Student: The target is a bacterial tyrosine specific protein phosphatases domain-containing protein, or perhaps one domain of it: MIRIPDTRLHVGGKVDAELRHDDAWAVVNTAKTVHCEIMGWGNRPPSDHPKYVELEDGQLLSFNWVDGAAYLFDFQDRGVERFTRALDFIDRWYPTKDILINCDQGQSRSPTVALLYLAKRLGTLPDTSFAHARESFQVIYPPYAPKGIADFVSTSWNEIR

The starting design is an 83-residue minibinder: MSEFEELFREMEELAIRLNAAIRSGELKSDKTEADLNEFHDALAEVSELFQSDPPEYASDRSPAELQDMIARYQEIIRKIRAQ

Modelled complex:
């Protein structure tokens, strides 16, 4: 787990998601594997479950994201909505809690949400484009190695507020 | 295993068309939601198999297992297109 300097924001992997049980933390899970653990599901989540894609429960927000191509993040035309919900959730808890954003490895999904929060809400990264924000973010968070999530966020940069 | 590659490409094209149909309001309600979730899971599964090194679909699955996967994905595609 790595803290983003001068913030309450932390980026981590699957093992860090145990902080969801600690009241001092608000957690954004961005990994399907952890989402299925939280829900008690096996390899195939029940497709008719109302929490199939996302769950919000108090200080926990959880998405079933897979670190694949851009279209997986925009499924059902709700990509912008889901990222915006993540930023709004972080805003809600940021004044009073430490924030963890986790995926499986802490390299792609979770740091992208952190990058968005810094650029869109804290104003500590450029909001001109994903490419500009990424240049600065790569220095702050050297492990950053996004896959198709970068393509989605780059294309939707101005819609995600 | 060009059959899996063609199937994956077909699923990708369908995902794009489905997003367009949702955006326009042409898709139906609750029944469509469960079918879309099933399709999403199948698409993520196939995508993950192609990202393996070696690709997992080729390394330790029998021909019968691969055919069962293909048949399942084709049925998922058929259900989505019938909407």
């Amino acid at each position: 787990m790595i803290r983003i300097p001068d913030t309450r924001l932390h980026v981590g992997g699957k093992v860090d998601a145990e902080l969801r049980h600690d009241d001092a933390w608000a957690v954004v899970n961005t990994a399907k594997t952890v989402h299925c653990e939280i829900m008690g599901w096996g390899n195939r989540p029940p497709s008719d479950h109302p929490k199939y894609v996302e769950l919000e429960d108090g200080q926990l927000l959880s998405f079933n994201w897979v670190d694949g191509a851009a279209y997986l993040f925009d499924f059902q035309d709700r990509g912008v909505e889901r990222f915006t919900r993540a930023l709004d959730f972080i805003d809600r808890w940021y004044p009073t809690k430490d924030i963890l954003i986790n995926c499986d490895q802490g390299q792609s999904r979770s740091p992208t949400v952190a990058l968005l929060y810094l650029a869109k809400r804290l104003g500590t990264l450029p909001d001109t484009s994903f490419a500009h924000a990424r240049e600065s973010f790569q220095v702050i968070y050297p492990p950053y190695a996004p896959k198709g999530i970068a393509d989605f966020v780059s294309t939707s940069w101005n819609e995600i507020r | 295993m060009s059959e899996f590659e063609e199937l994956f490409r077909e699923m990708e094209e369908l995902a794009i068309r489905l997003n367009a149909a949702i955006r326009s309001g042409e898709l139906k309600s609750d029944k469509t939601e469960a079918d879309l979730n099933e399709f999403h899971d199948a698409l993520a599964e196939v995508s993950e198999l192609f990202q393996s090194d070696p690709p997992e679909y080729a390394s330790d699955r029998s021909p019968a297992e691969l055919q069962d996967m293909i048949a399942r994905y084709q049925e998922i595609i058929r259900k989505i297109r019938a909407q």

Where do they meet?

Tutor: The binder's first two helices cover target Y71, L72 and D74 to D77, and its second also reaches target K32, S47, D48, Y52 and V66. Structures and outcomes here all come from computer predictions, not measurements. Residues belong to the binder unless marked as the target's.

Student: The first round is E33W+F39H+L43Y. E33 grazes target Q76, F39 has no steady contact, and L43 rests against target Y71 and L72.

Tutor: That is a large predicted loss, with no reliable pose. Tyrosine may be too bulky at 43, but the edits can't be separated.

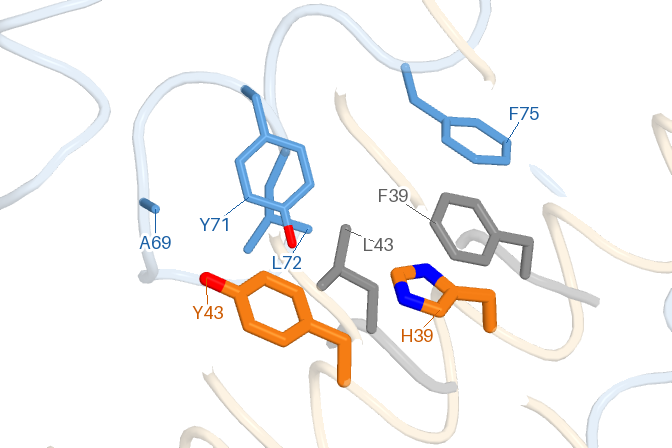
L43Y and F39H near target Y71, L72 and F75, with old side chains gray, new ones orange and target residues blue. These views use one predicted model apiece and draw its polar contacts as dashes; a bond that most other predictions lack is treated as absent in the text.

Student: What about L27R+A44V? L27 is in a loop, without steady contact, and A44 touches target V66.

Tutor: Predicted affinity is higher, making this the best design so far. V44 reaches target L72 as well as V66, and N19 adds contacts with target Y71 and F75. Valine probably fills the hydrophobic patch better, though R27, which makes no steady contact, could contribute indirectly.

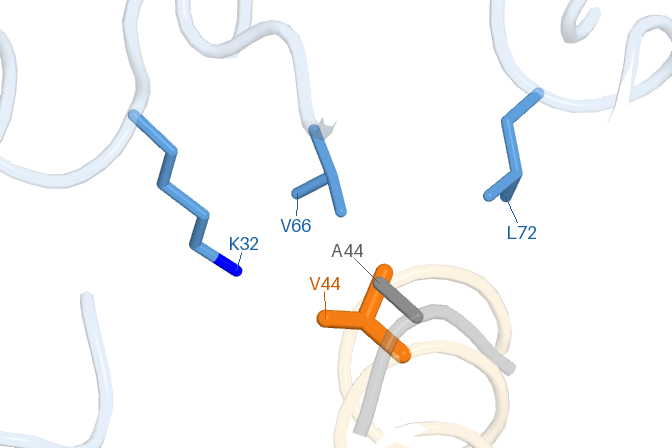
A44V beside target K32, V66 and L72.

Student: On that design, N37W+D41E+V44P? N37 hydrogen-bonds to target S47 and Y52, D41 to target Y52 while pairing with target K32, and V44 meets target V66 and L72.

Tutor: It scores far below, and the pose is uncertain. Proline may disrupt helix 2, and tryptophan cannot reproduce asparagine's side-chain bonding.

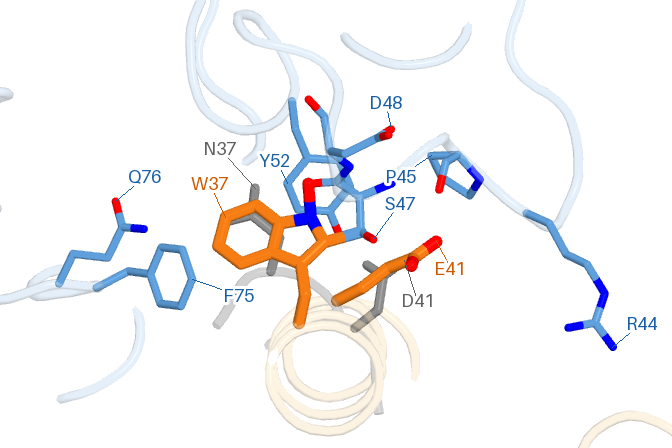
N37W and D41E among target R44, P45, S47, D48 and Y52.

Student: E33R+E45Y? E33 forms a salt bridge with target R78, and E45 with target R44.

Tutor: The pair is predicted to weaken binding greatly. R33 only brushes target S47 and Q76, and Y45 has no steady partner. These target arginines probably prefer acidic neighbours.

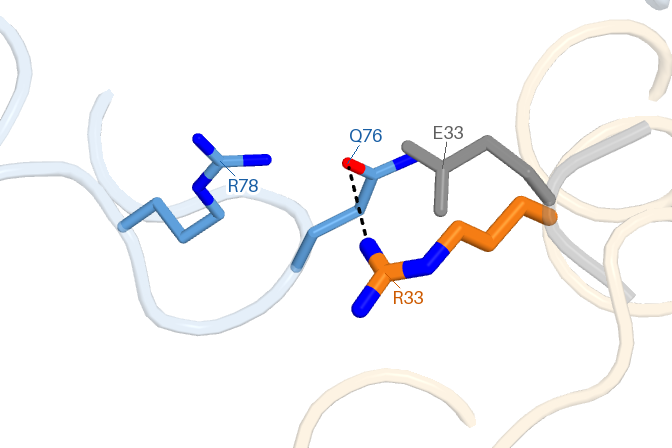
E33R near target Q76 and R78.

Student: L36V+D41Q? L36 lies against target F75 and Q76, while D41 engages target K32 and Y52.

Tutor: Predicted affinity is about the same, so neither edit is kept. V36 retains both contacts. Q41 loses the salt bridge to target K32 but touches target R44 and bonds to the backbone of target P45, which may compensate.

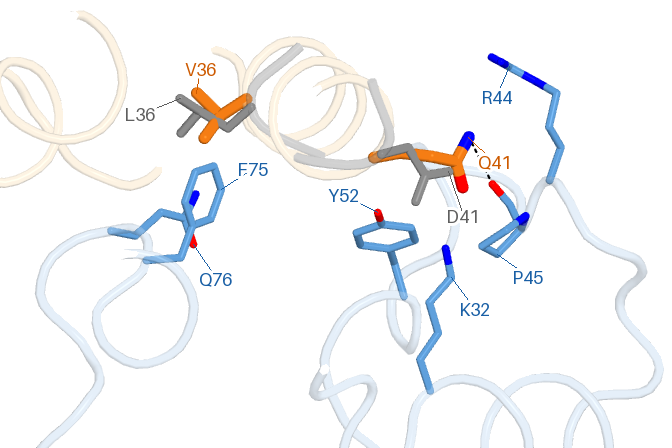
D41Q and L36V with target K32, R44, P45, Y52, F75 and Q76.

Student: M11A+S47T+S52T? None of those binder residues touches the target steadily.

Tutor: A predicted gain, and all three join the best design so far. T47 just grazes target G68, Y71 and L72, H40 settles against target Y52, and D41 switches its salt bridge from target K32 to R44. The edited residues' own contacts don't explain the gain.

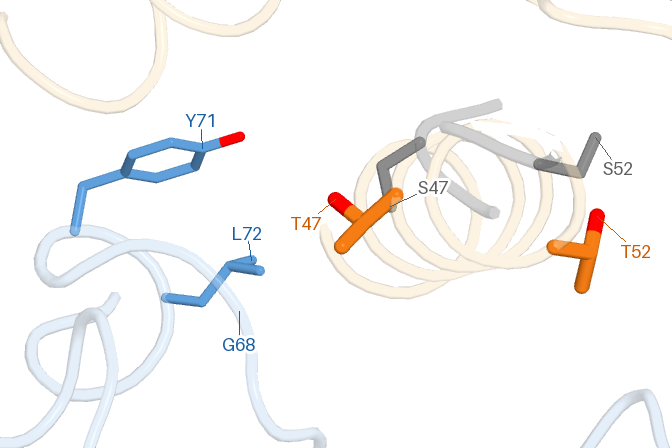
S47T and S52T, with target G68, Y71 and L72.

Student: From there, I16D+N19E+Q51G? I16 touches target Y71. N19 hydrogen-bonds to the backbone of target Y71, D74 and Q76, and Q51 to that of target D67.

Tutor: Predicted affinity is much lower. The binder shifts, all three positions lose contact, and E12 and A15 leave target Y71. Glutamate lacks asparagine's donor group and brings negative charge toward target D74 and D77, a plausible contributor.

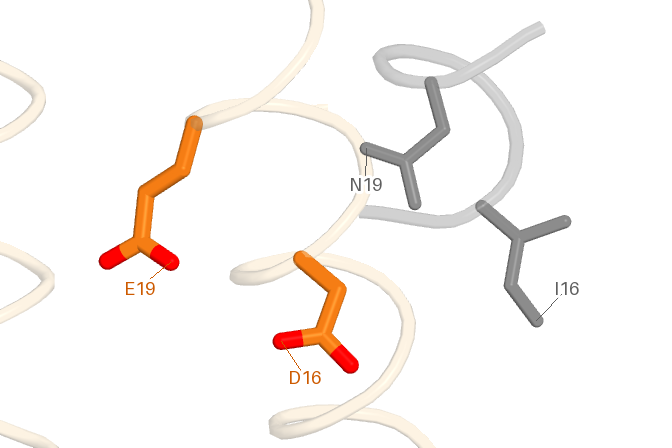
N19E and I16D, with the old binder overlaid on the new pose and no target residue near enough to draw.

Student: A15I+E38H+E48N? A15 sits against target Y71, E38 skims target S47, and E48 pairs with target K32.

Tutor: This brings a large predicted loss. I15 adds target F75 and H38 meets target S47, but N48 loses the salt bridge, and N19 loses its bond to target Y71 and contact with F75. Crowding and the missing charge may both matter.

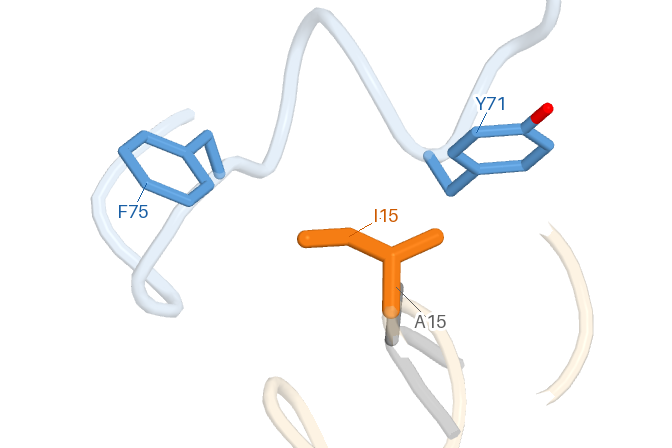
A15I beside target Y71 and F75.

Student: N19E+D41Q+V44A? N19 bonds to the target backbone, D41 contacts target R44 and Y52, and V44 touches target V66.

Tutor: It scores far below the best design so far. The pose moves, E19 loses contact, Q41 keeps only target Y52, and A44 hardly reaches target V66 and L72. D41Q was tolerated in an earlier combination, so the other two are likelier causes.

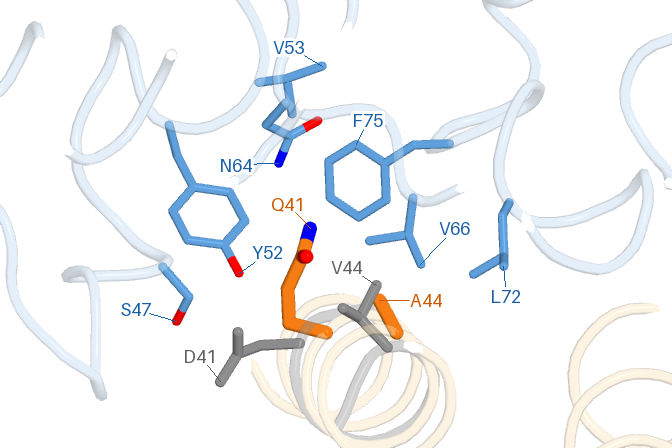
D41Q and V44A near target Y52, V66, L72 and F75.

Student: A15I+F50L? A15 touches target Y71, and F50 has no steady contact.

Tutor: Predicted affinity is lower. I15 again reaches target F75, but F39 loses that ring, and the salt bridges from R23 to target E159 and E33 to target R78 disappear. Isoleucine may displace its neighbours, or L50, still without contact, may alter the binder's own packing.

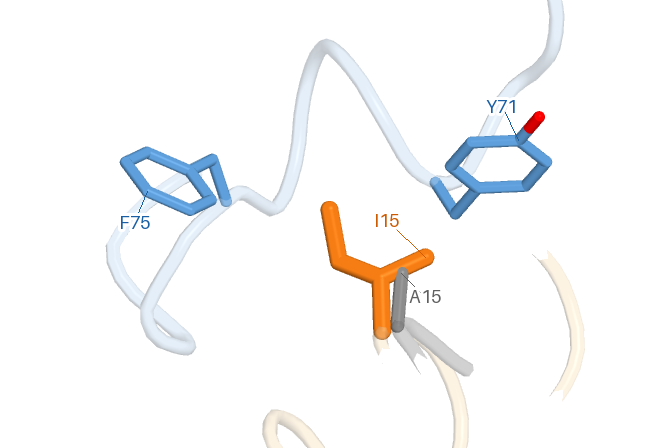
A15I with target Y71 and F75.

Student: A15I+I16W? Both old residues rest on target Y71.

Tutor: A large predicted loss, without a dependable pose. Two enlarged side chains may overcrowd that tyrosine.

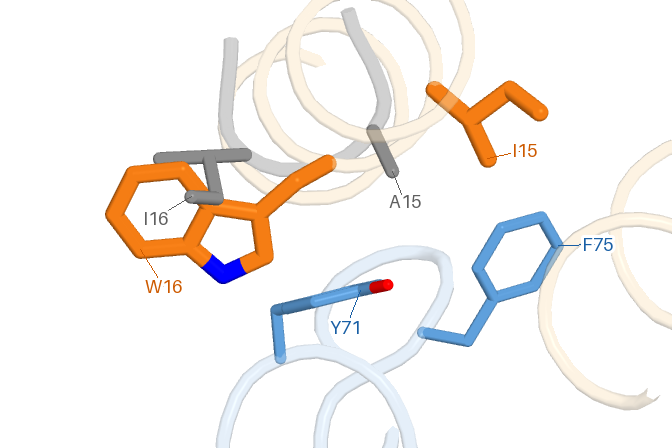
I16W and A15I overlaid on the earlier pose, beside target Y71 and F75.

Student: D41F+E45D? D41 pairs with target R44 and touches target Y52, and E45 lies along target R44.

Tutor: These are predicted to weaken binding sharply, leaving the placement unclear. Phenylalanine removes one acid and aspartate shortens the other, which probably serves the arginine poorly.

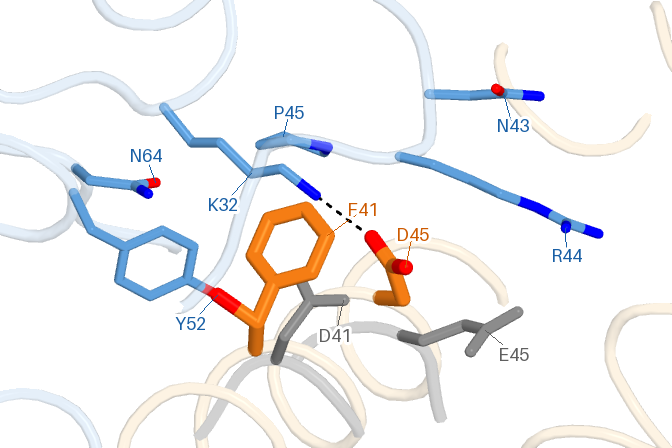
D41F and E45D near target K32, R44, P45 and Y52.

Student: N37K+R72M? N37 bonds to target S47 and Y52, while R72, in helix 3, has no steady contact.

Tutor: The variant scores far below, and no trustworthy pose emerges. As with tryptophan, lysine may be too large for asparagine's spot, although R72M could share the blame.

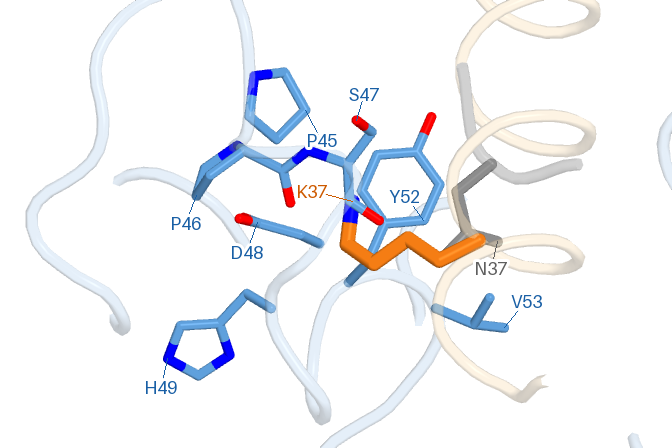
N37K overlaid on the earlier pose, near target S47, D48 and Y52.

Student: N19E+I22F+H40E? N19 bonds to the target backbone, I22 touches target Q76 and D77, and H40 sits against target Y52 and F75.

Tutor: Predicted affinity is far lower, with the pose unresolved. Adding two acids and a bulky ring around an acidic loop looks unfavorable. N19E has accompanied a large predicted loss each time, though never alone.

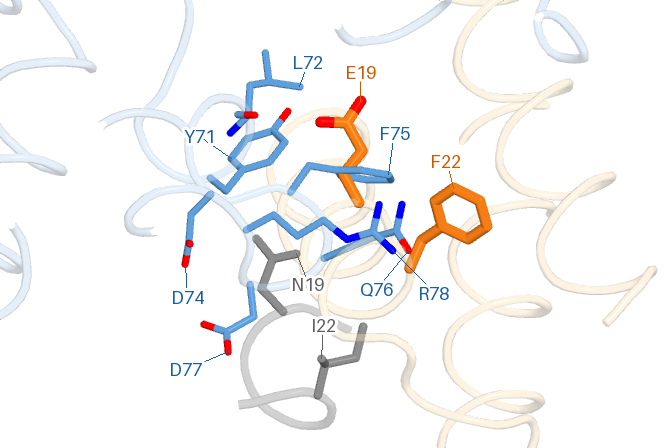
N19E and I22F overlaid on the earlier pose, near target Y71, D74, F75, Q76 and D77.

Student: F8I+A15K+R23K? F8 grazes target Y71, A15 rests on it, and R23 forms salt bridges with target D77 and E159.

Tutor: The result is a large predicted loss. K23 keeps target D77 and bonds to the backbone of target D74, but misses target E159. I8, E12 and I16 lose target Y71, and K15 scarcely reaches it. A long, charged side chain at 15 may pry helix 1 away.

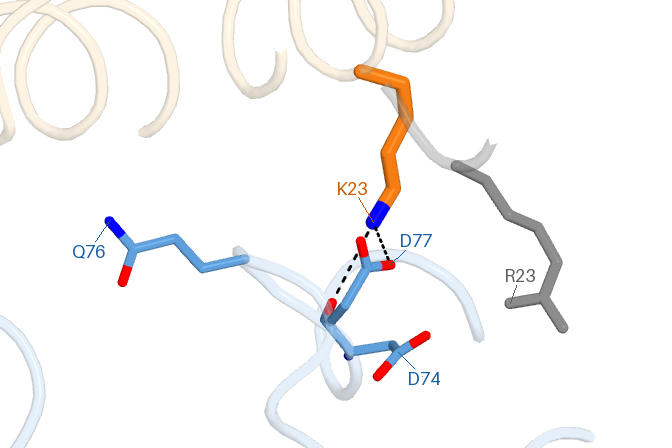
R23K near target D74, Q76 and D77, with the old binder overlaid on the new pose.

Student: R23F+A34S+E45S? R23 pairs with target D77 and E159, A34 touches target D48, and E45 touches target R44.

Tutor: It scores far below. S34 keeps its contact, but F23 and S45 have none, and E12, A15 and N19 lose interactions with target Y71. Removing two complementary charges probably loosens the fit.

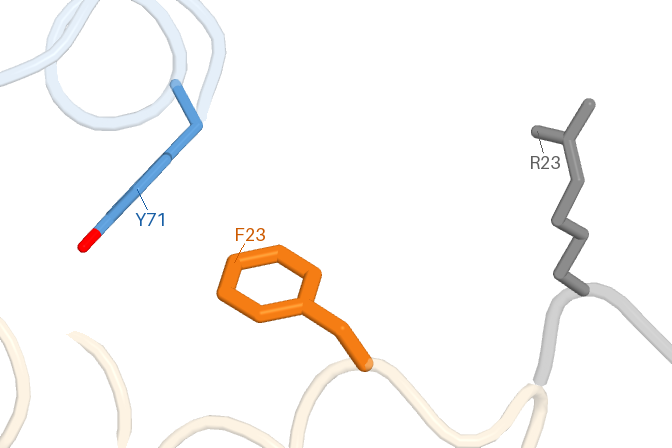
R23F with target Y71, the old binder overlaid on the new pose.

Student: Which design is best overall?

Tutor: The one carrying M11A+L27R+A44V+S47T+S52T, which scores far above the start and has a confidently predicted interface: MSEFEELFREAEELAIRLNAAIRSGERKSDKTEADLNEFHDALVEVTELFQTDPPEYASDRSPAELQDMIARYQEIIRKIRAQ

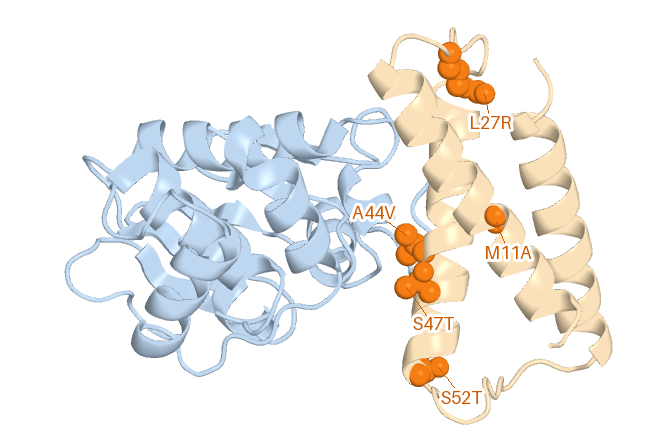
The final complex, with the target pale blue, the binder pale orange and changed side chains as orange spheres.

Student: So what does this target want?

Tutor: Edits came in groups, so individual preferences are inferred. The predictions favor close packing around target Y71, L72, F75 and V66, using small A15, aliphatic I16 and L43, and valine at 44. They favor neutral asparagines at 19 and 37 for bonding to the target backbone, and H40 against target Y52 and F75.

They also favor matching charges: R23 for target D77 and E159, E33 for target R78, D41 and E45 near target R44, and E48 for target K32. Glutamine at 41 with valine at 36 appears tolerable. The predictions argue against extra bulk at 15, 16 and 37, acids at 16 and 19, proline within helix 2, and stripping the charges from 23, 33, 45 and 48.